Nanobody design against the Vibrio thiosulfate sulfurtransferase GlpE

Target, GlpE: MEEIQRISVHQAHQMQSAQQARLVDTRDIQAFTLAHAVGAFHLTNQSIAEFMNSVEFDDPILVMCYHGISSVGVAQYLLNQGFEQVFSVDGGFEAWQRQQLPIEGQE

Starting nanobody, numbered sequentially along the chain: QVQLQESGGGLVQAGGSLRLSCAASGSGFSEFLIGWYRQAPGKQRELVAVISSGSTFYADSVKGRFTISRDNAKNTVYLQMDSLRPEDTAVYYCNALNLAFGGRSYWGQGTQVTVSS

Predicted starting complex, target first:
């Protein structure tokens, strides 16, 4: 098991805004629908195969959960599938909101 | 918790077909992402195919030849392998993932597929 690389919400925002990484959100559908980082892909058991078809194995993938804990396990899963650059977003969506980074949703 | 059992492996001539089964026991099978992986002697385990509730992903090396499918009523995932080649020879493993469990996955014990030329 490789050590999972972590990235701050600020750096994640910079990479996604520059189209240098794919940001995925692993929170439940209700939380995602209410508010999520702009451009985040909602990664679920149902959508993960679709996501894998939409990226290359060497594309950086940034994994966000609510607090930055469960995203570590999801990042490990993606690395095990052959993806080369997978990061867990420290602090998750809670930190993203606290830093007032861009969001979208029903609000 | 889920337990996985692979079956359907065997010896087949190049160009032939096999159908692997991955039977699951435990709760929540329909919620799991199920995948097939393979490991040839002296090589690392590699992804073959993944199925979620309606979407599939295939490794380039098997696209057009292998088909993954799921029967939730039987708690079983199948891998139909057509146009088999000697390089498909490997132990094939089934894997189950539920993202709600923090990305933890479960592995079967494997089934041997040998493709002779």
């Amino acid at each position: 098991m490789e050590e999972i690389q972590r990235i701050s919400v600020h750096q994640a925002h910079q990479m996604q805004s520059a189209q240098q990484a794919r940001l995925v959100d692993t929170r439940d559908i209700q939380a995602f629908t209410l508010a999520h980082a702009v451009g985040a892909f909602h990664l679920t058991n149902q959508s993960i195969a679709e996501f894998m078809n939409s990226v290359e194995f060497d594309d950086p993938i940034l994994v966000m959960c609510y607090h930055g804990i469960s995203s570590v396990g999801v990042a490990q899963y993606l690395l095990n599938q052959g993806f080369e650059q997978v990061f867990s977003v420290d602090g998750g969506f809670e930190a993203w909101q606290r830093q007032q980074l861009p969001i979208e949703g029903q609000e | 918790q889920v337990q996985l059992q692979e079956s359907g492996g065997g010896l087949v001539q190049a160009g032939g077909s096999l159908r692997l089964s991955c039977a699951a026991s435990g709760s929540g099978f329909s919620e799991f992402l199920i995948g097939w992986y393979r490991q040839a002697p002296g090589k690392q385990r590699e992804l073959v195919a993944v199925i979620s509730s309606g979407s599939t992903f295939y490794a380039d090396s098997v696209k057009g030849r292998f088909t993954i499918s799921r029967d939730n009523a039987k708690n079983t995932v199948y891998l139909q392998m057509d146009s088999l080649r000697p390089e498909d020879t490997a132990v094939y493993y089934c894997n189950a993932l539920n993202l709600a469990f923090g990305g933890r996955s479960y592995w079967g014990q494997g089934t041997q597929v040998t493709v002779s030329s």

All structures and effects described here are unverified predictions from a structural model.

The first round combined L33K, N95Q and L97I. The nanobody's Leu33, in CDR1, lay against GlpE's Ile48 and Tyr77, while in CDR3 Leu97 rested on Tyr77 and Asn95 grazed it. This variant's engagement with the target likely faded sharply, and no reliable binding pose emerged. A lysine charge on a hydrophobic patch may have been costly, but any of the swaps could have contributed. The starting design remained the parent sequence.

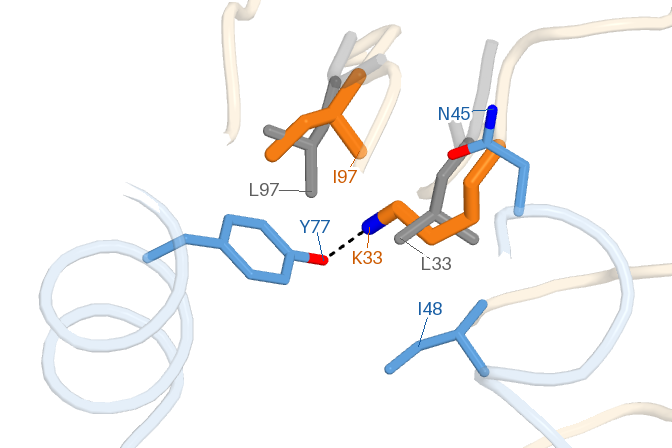
L33K and L97I near GlpE's Asn45, Ile48 and Tyr77, with old side chains gray, new ones orange and target residues blue. Each close-up shows one of several predicted models, with close polar atoms joined by dashes; the description keeps to bonds found in a majority of the models.

Next came F57Y, L97Y and G103P. The nanobody's Phe57, in CDR2, sat against GlpE's Met52, Asn53 and Phe57. Leu97 covered Tyr77, and CDR3's Gly103 brushed Gly73, Val74 and Tyr77. Swapped into the parent sequence, these changes hardly altered predicted binding and were not kept. Tyr57 retained the old contacts and added Ala49, Tyr97 stayed on Tyr77, and Pro103 just reached Gly73. The tyrosines apparently offered much the same packing.

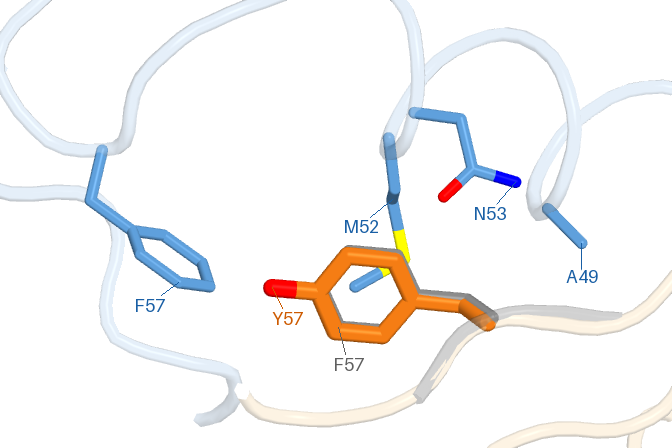
F57Y beside GlpE's Ala49, Met52, Asn53 and Phe57.

Round three tried S52L, N95I and L97V. Ser52, in CDR2, nestled against GlpE's Gln46 and hydrogen-bonded to its backbone, while Asn95 and Leu97 faced Tyr77. When these swaps were made, predicted binding went down steeply, and the model could not place the nanobody with confidence. Leucine may have been too bulky so near the target backbone, though its effect was not isolated.

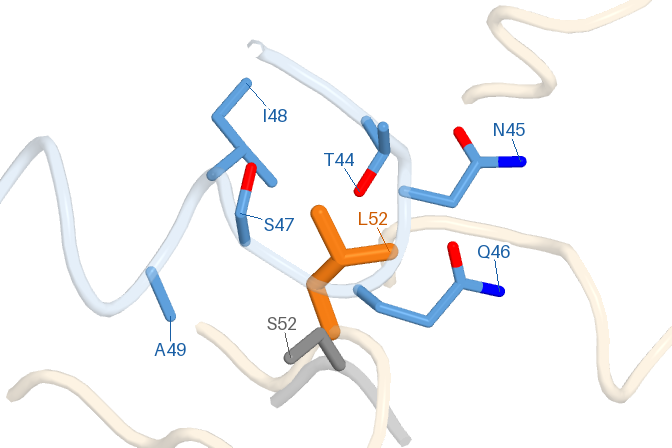
S52L, overlaid on the parent's pose, beside GlpE's Thr44 through Ala49.

F57N and L99K followed. The nanobody's Phe57 covered the patch around GlpE's Met52. Leu99, in CDR3, contacted Leu43, Thr44, Asn45, Ile48 and Val74, with a backbone hydrogen bond to Asn45. The variant's affinity was estimated to be far lower than the parent's, with no dependable pose. Both swaps put polar groups on largely hydrophobic surfaces, plausibly giving up important packing.

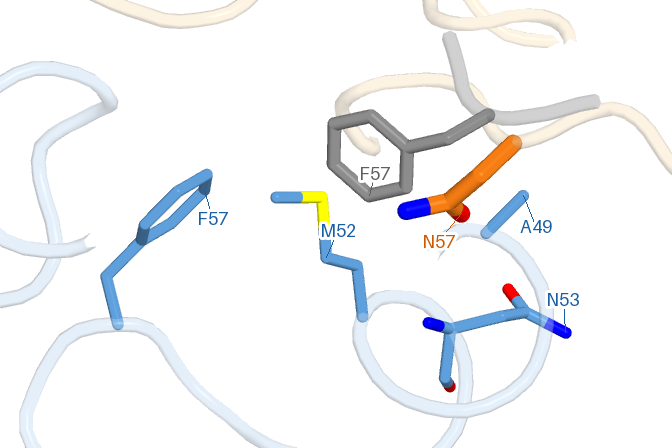
F57N beside GlpE's Ala49, Met52, Asn53 and Phe57.

Round five brought S55V, N98D and S105E. CDR2's Ser55 skimmed GlpE's Gln46, Ala49 and Glu50. In CDR3, Asn98 hydrogen-bonded to Asn45, and Ser105 had no consistent partner. The modelled grip tightened, making this the new parent sequence. Val55 settled on Ala49, Asp98 kept the bond to Asn45, and Glu105 reached Tyr77. Hydrogen bonds also appeared from framework Tyr37 to Tyr77, from Ser52 to the Asn45 backbone, and between the backbones of Gly102 and Val74. Added packing on both sides of the interface probably helped, though no single swap could be credited.

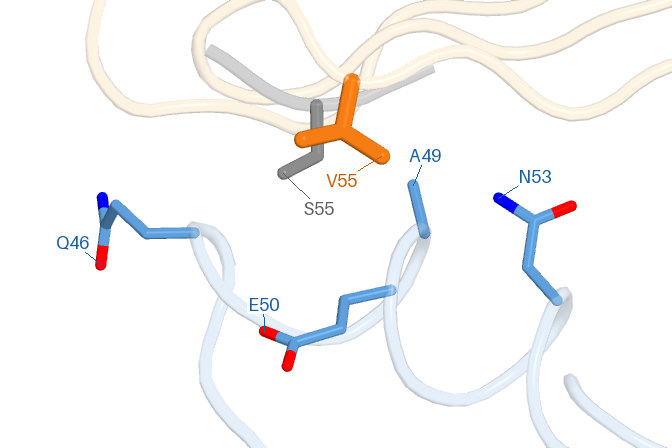
S55V beside GlpE's Gln46, Ala49, Glu50 and Asn53.

L99I and G103A were then paired. Leu99 occupied the site between GlpE's Leu43, Ile48 and Val74, and Gly103 only grazed Val74. Engagement likely intensified, and both swaps were carried forward. Ile99 kept most of leucine's contacts, apart from Ile48, and Ala103 pressed on Val74, although Gly102 lost its backbone bond there. The new methyl at 103 plausibly covered hydrophobic surface that glycine had left open.

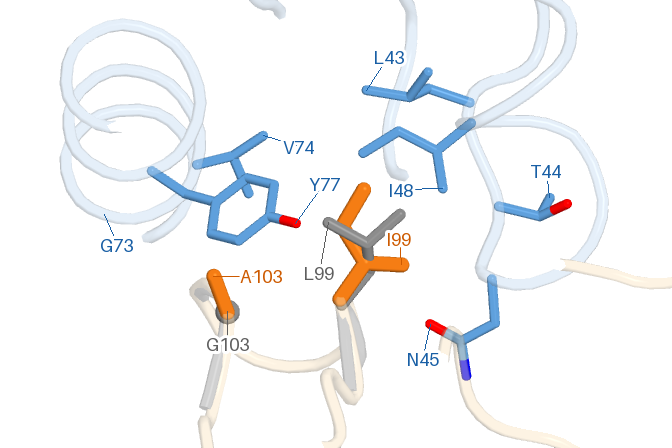
L99I and G103A among GlpE's Leu43, Thr44, Asn45, Ile48, Gly73, Val74 and Tyr77.

Round seven tested V55R and D98L. Val55 now lay on GlpE's Ala49 and Glu50, and Asp98 was bonded to Asn45. Introduced into the parent sequence, the pair impaired predicted binding. Arg55 touched Glu50 without a salt bridge and left Ala49, while Leu98 could not hydrogen-bond through its side chain. CDR1's Glu31 also lost its backbone bonds to Asn45 and Gln46. These losses seemingly outweighed a new backbone bond from Leu97 to Asn45.

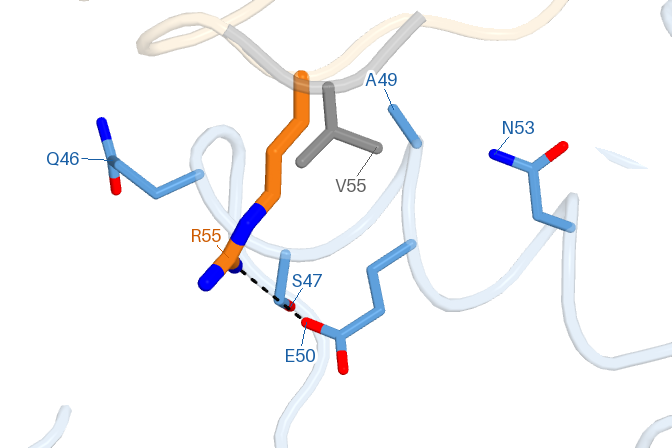
V55R beside GlpE's Gln46, Ser47, Ala49, Glu50 and Asn53.

The next swaps were L97Q and G102H, both in CDR3. Leu97 rested on GlpE's Tyr77, and Gly102 lightly touched Ser70, Gly73 and Val74. With these made, computed binding went down. Gln97 still met Tyr77, and His102 hydrogen-bonded to the Gly73 backbone, but the nanobody's Tyr37 lost its bonds to Tyr77 and Gln81. The nanobody appeared to have shifted, gaining a loop contact at the framework's expense.

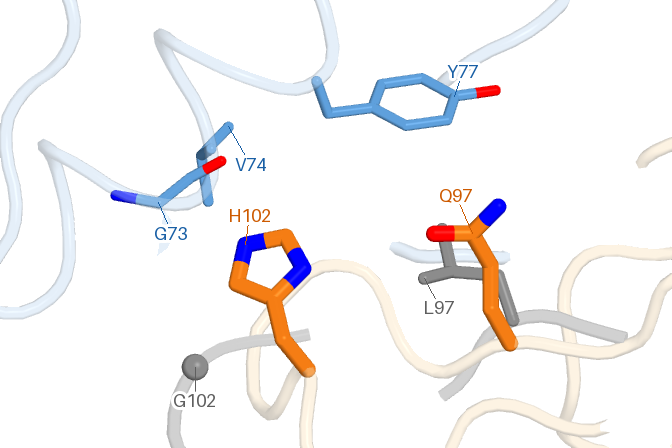
G102H and L97Q, with the parent overlaid on the new pose, near GlpE's Gly73, Val74 and Tyr77.

Round nine was the reversion I99L alone. Ile99 contacted GlpE's Leu43, Thr44, Asn45 and Val74. Affinity was estimated to be close to that of the parent sequence, so isoleucine stayed. Leu99 traded packing on Asn45 for Ile48 and kept the backbone bond. Either isomer seemed to fit, suggesting that Ala103 had supplied most of the gain in round six.

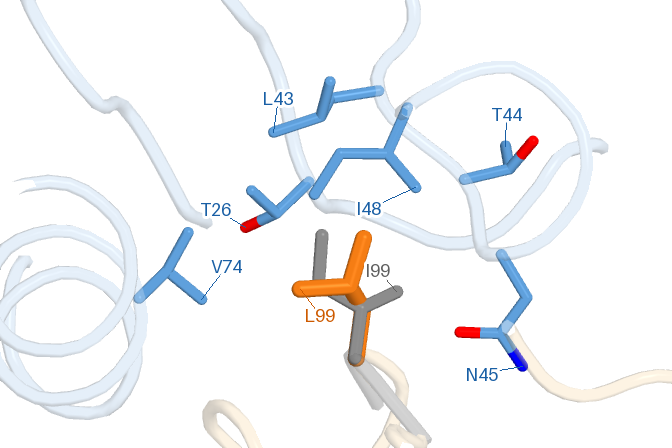
I99L among GlpE's Thr26, Leu43, Thr44, Asn45, Ile48 and Val74.

S52A and V55T came next. Ser52 was bonded to the backbone of GlpE's Asn45 and Gln46, and Val55 covered Ala49 and Glu50. The predicted grip neither tightened nor loosened, and the parent was retained. Ala52 gave up the hydrogen bonds but stayed against Gln46, Thr55 matched valine's contacts, and Ala103 reached Tyr77. Small size may have mattered more at 52 than the hydroxyl did.

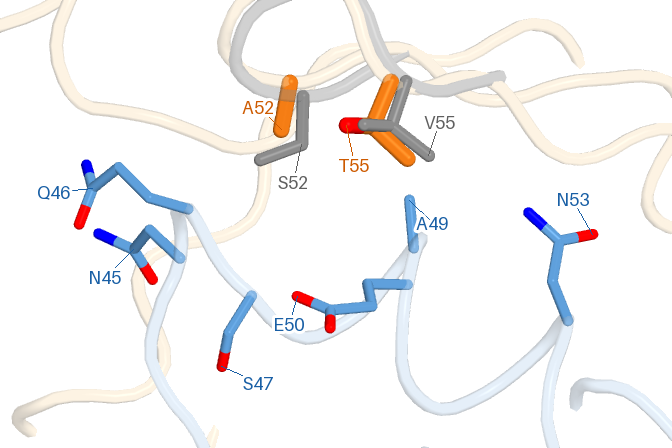
S52A and V55T beside GlpE's Asn45, Gln46, Ser47, Ala49, Glu50 and Asn53.

Round eleven combined S53Y, L97N and G102K. CDR2's Ser53 grazed GlpE's Gln46, Leu97 lay on Tyr77, and Gly102 skirted Ser70, Gly73 and Val74. Engagement likely faded a great deal. Tyr53 leaned on Gln46 and Asn97 on Tyr77, but Lys102 found no stable partner. Glu31's bond to Gln46, Tyr37's bond to Tyr77 and Ile99's contact with Val74 disappeared. As in round eight, a polar 97 came with a larger 102, so either could have been responsible.

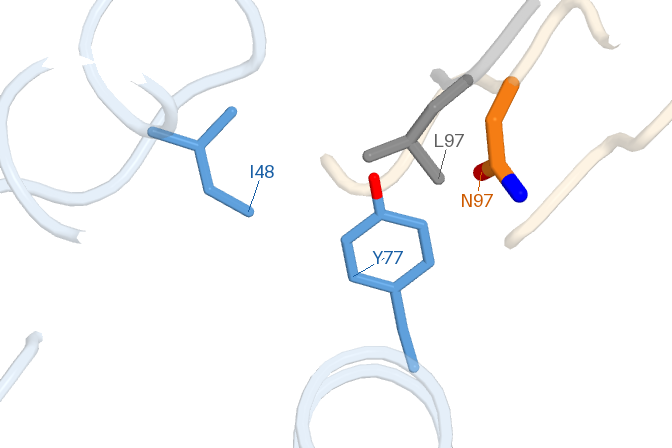
L97N beside GlpE's Ile48 and Tyr77.

Then came L33F, D98Q and F101N. Leu33 touched GlpE's Ile48, Asp98 bonded to Asn45, and CDR3's Phe101 brushed Ser70. Placed in the parent sequence, these swaps weakened modelled binding. Phe33 spread across Asn45, Ile48, Ala49, Met52 and Tyr77, and Asn101 remained marginal. Gln98 lost the hydrogen bond, while Glu31 let go of Gln46 and Ile99 of Val74. The ring may have crowded the interface, or glutamine may have been too long to pair with Asn45.

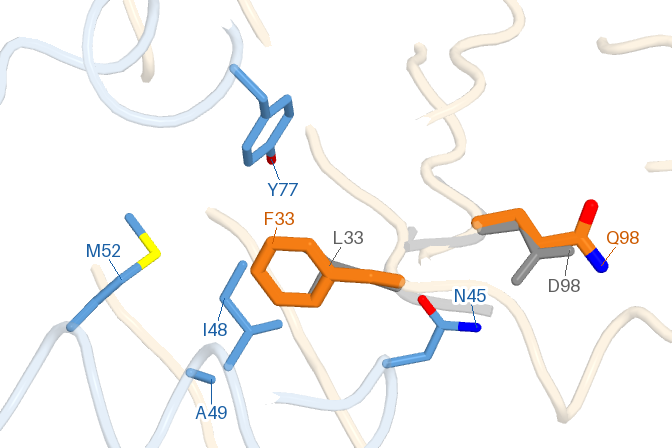
L33F and D98Q near GlpE's Asn45, Ile48, Ala49, Met52 and Tyr77.

Round thirteen used V55T, D98Y and I99F. Val55 sat on GlpE's Ala49 and Glu50, Asp98 held Asn45, and Ile99 reached from Leu43 to Val74. Once these were made, predicted binding dropped steeply. Thr55 kept only Ala49, Tyr98 scarcely met Asn45, and Phe99 exchanged Val74 for Ile48. Glu31 again lost its bond to Gln46. Since Thr55 had been tolerated earlier, the adjacent aromatic rings were the likelier cause.

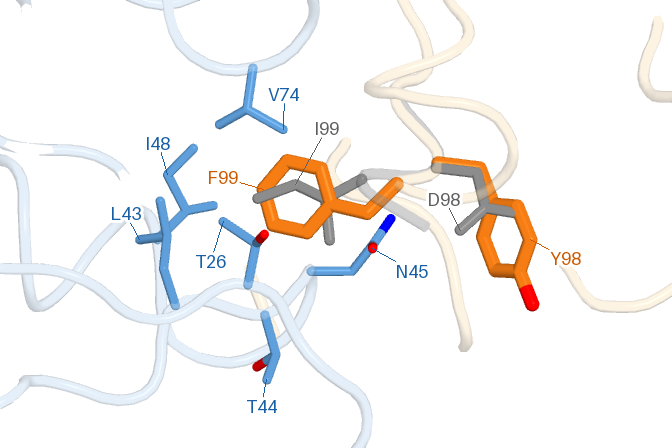
I99F and D98Y among GlpE's Thr26, Leu43, Thr44, Asn45, Ile48 and Val74.

F32L was tested alone, at a CDR1 position where phenylalanine only skimmed GlpE's Asn45. The estimated affinity was about level with the parent's, and the swap was not adopted. Leu32 made the same faint contact, so the ring probably contributed little to the interface.

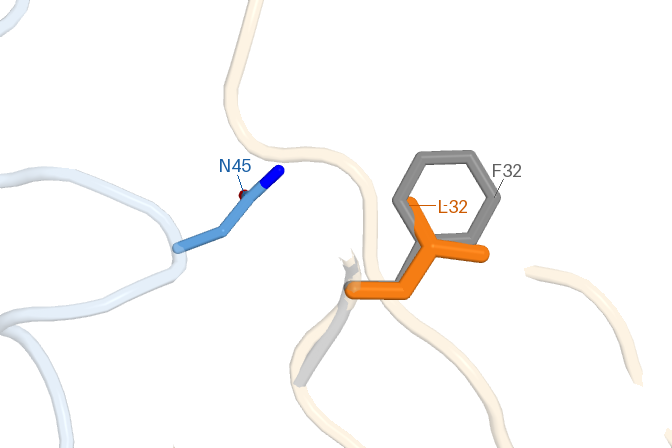
F32L beside GlpE's Asn45.

Round fifteen was L33A, replacing the leucine that lay against GlpE's Ile48. The computed grip tightened, and this became the parent sequence. Ala33 only grazed Asn45 and Ile48, but Ser53 now rested on Gln46 and the nanobody's Phe57 on Ala49. Ser52 moved a hydrogen bond from the backbone of Asn45 to that of Ala49, while Ile99 left Val74. Removing bulk probably let CDR2 settle closer to the target helix.

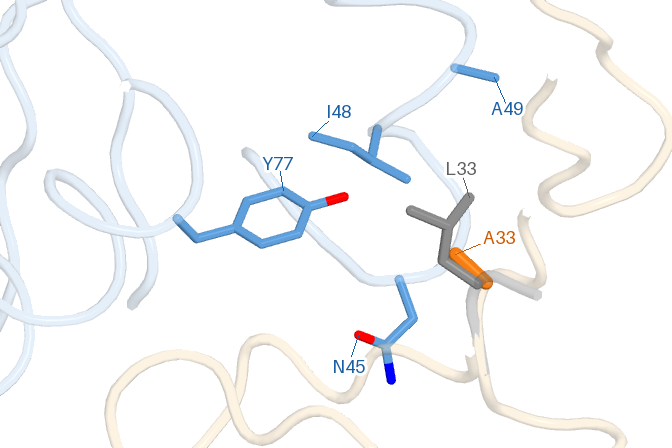
L33A near GlpE's Asn45, Ile48, Ala49 and Tyr77.

S53G followed, removing the side chain that lay on GlpE's Gln46. Engagement likely remained steady, and serine was kept. Gly53 made only slight contact with Gln46, while Ser52 regained its bond to the Asn45 backbone, perhaps offsetting a small loss.

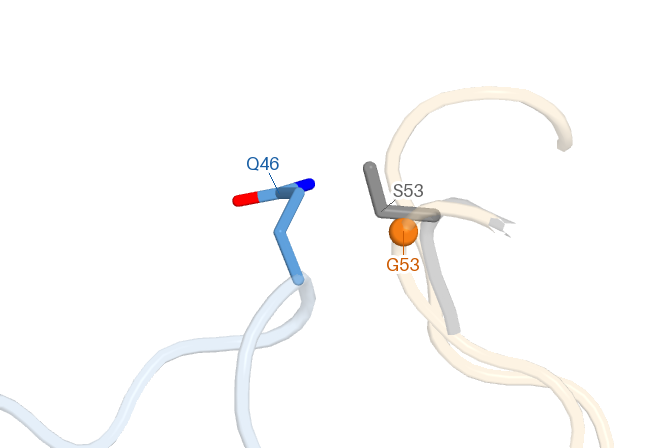
S53G beside GlpE's Gln46.

Round seventeen paired L97F with I99V. Leu97 now spanned GlpE's Ile48 and Tyr77, and Ile99 contacted Thr26, Leu43, Thr44 and Ile48. Swapped into the parent sequence, they impaired predicted binding. Phe97 kept only Tyr77, Val99 lost Leu43 and Ile48 despite keeping its backbone bond, and Ala103 left Tyr77 while gaining Gly73. The shorter valine probably underfilled its site, though the ring may also have contributed.

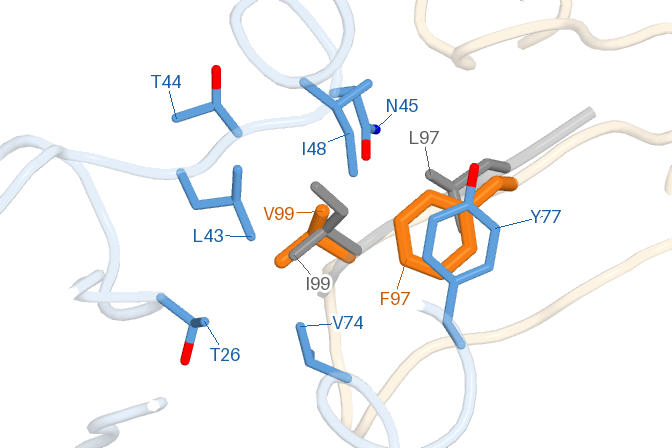
I99V and L97F among GlpE's Thr26, Leu43, Thr44, Asn45, Ile48, Val74 and Tyr77.

The best design overall came from round fifteen and carried L33A, S55V, N98D, L99I, G103A and S105E. It was predicted to bind far better than the start, with a confidently modelled interface.

Final nanobody: QVQLQESGGGLVQAGGSLRLSCAASGSGFSEFAIGWYRQAPGKQRELVAVISSGVTFYADSVKGRFTISRDNAKNTVYLQMDSLRPEDTAVYYCNALDIAFGAREYWGQGTQVTVSS

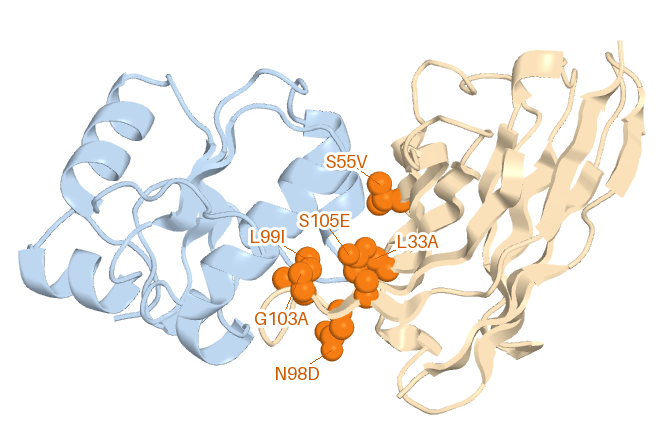
The final complex, with GlpE pale blue, the nanobody pale orange and side chains that differ from the start as orange spheres.

The predictions favored a binder that paired hydrogen bonds around GlpE's Asn45 and Gln46 with compact packing on the neighboring helices. In CDR3, that meant aspartate or asparagine at 98 to bond with Asn45, isoleucine or leucine at 99 near Leu43 and Ile48, leucine at 97 on Tyr77, and alanine at 103 against Val74, with Glu105 also reaching Tyr77. CDR2 did well with small residues at 52 and 53, valine or threonine at 55, and an aromatic at 57 over GlpE's Met52 and Phe57. Alanine was preferred at 33, and the best design retained backbone bonds from Glu31 to Asn45 and Gln46 and from Thr56 to Asn53, along with Tyr37's bond to Gln81.

The predictions disfavored lysine at 33 or 99, bulk at 33, 52 or 102, polar amides at 57 or 97, a ring or a shorter side chain at 99, and any residue at 98 that lost the bond to Asn45. Those warnings came mostly from combined swaps, so each is less certain than the isolated gain from L33A.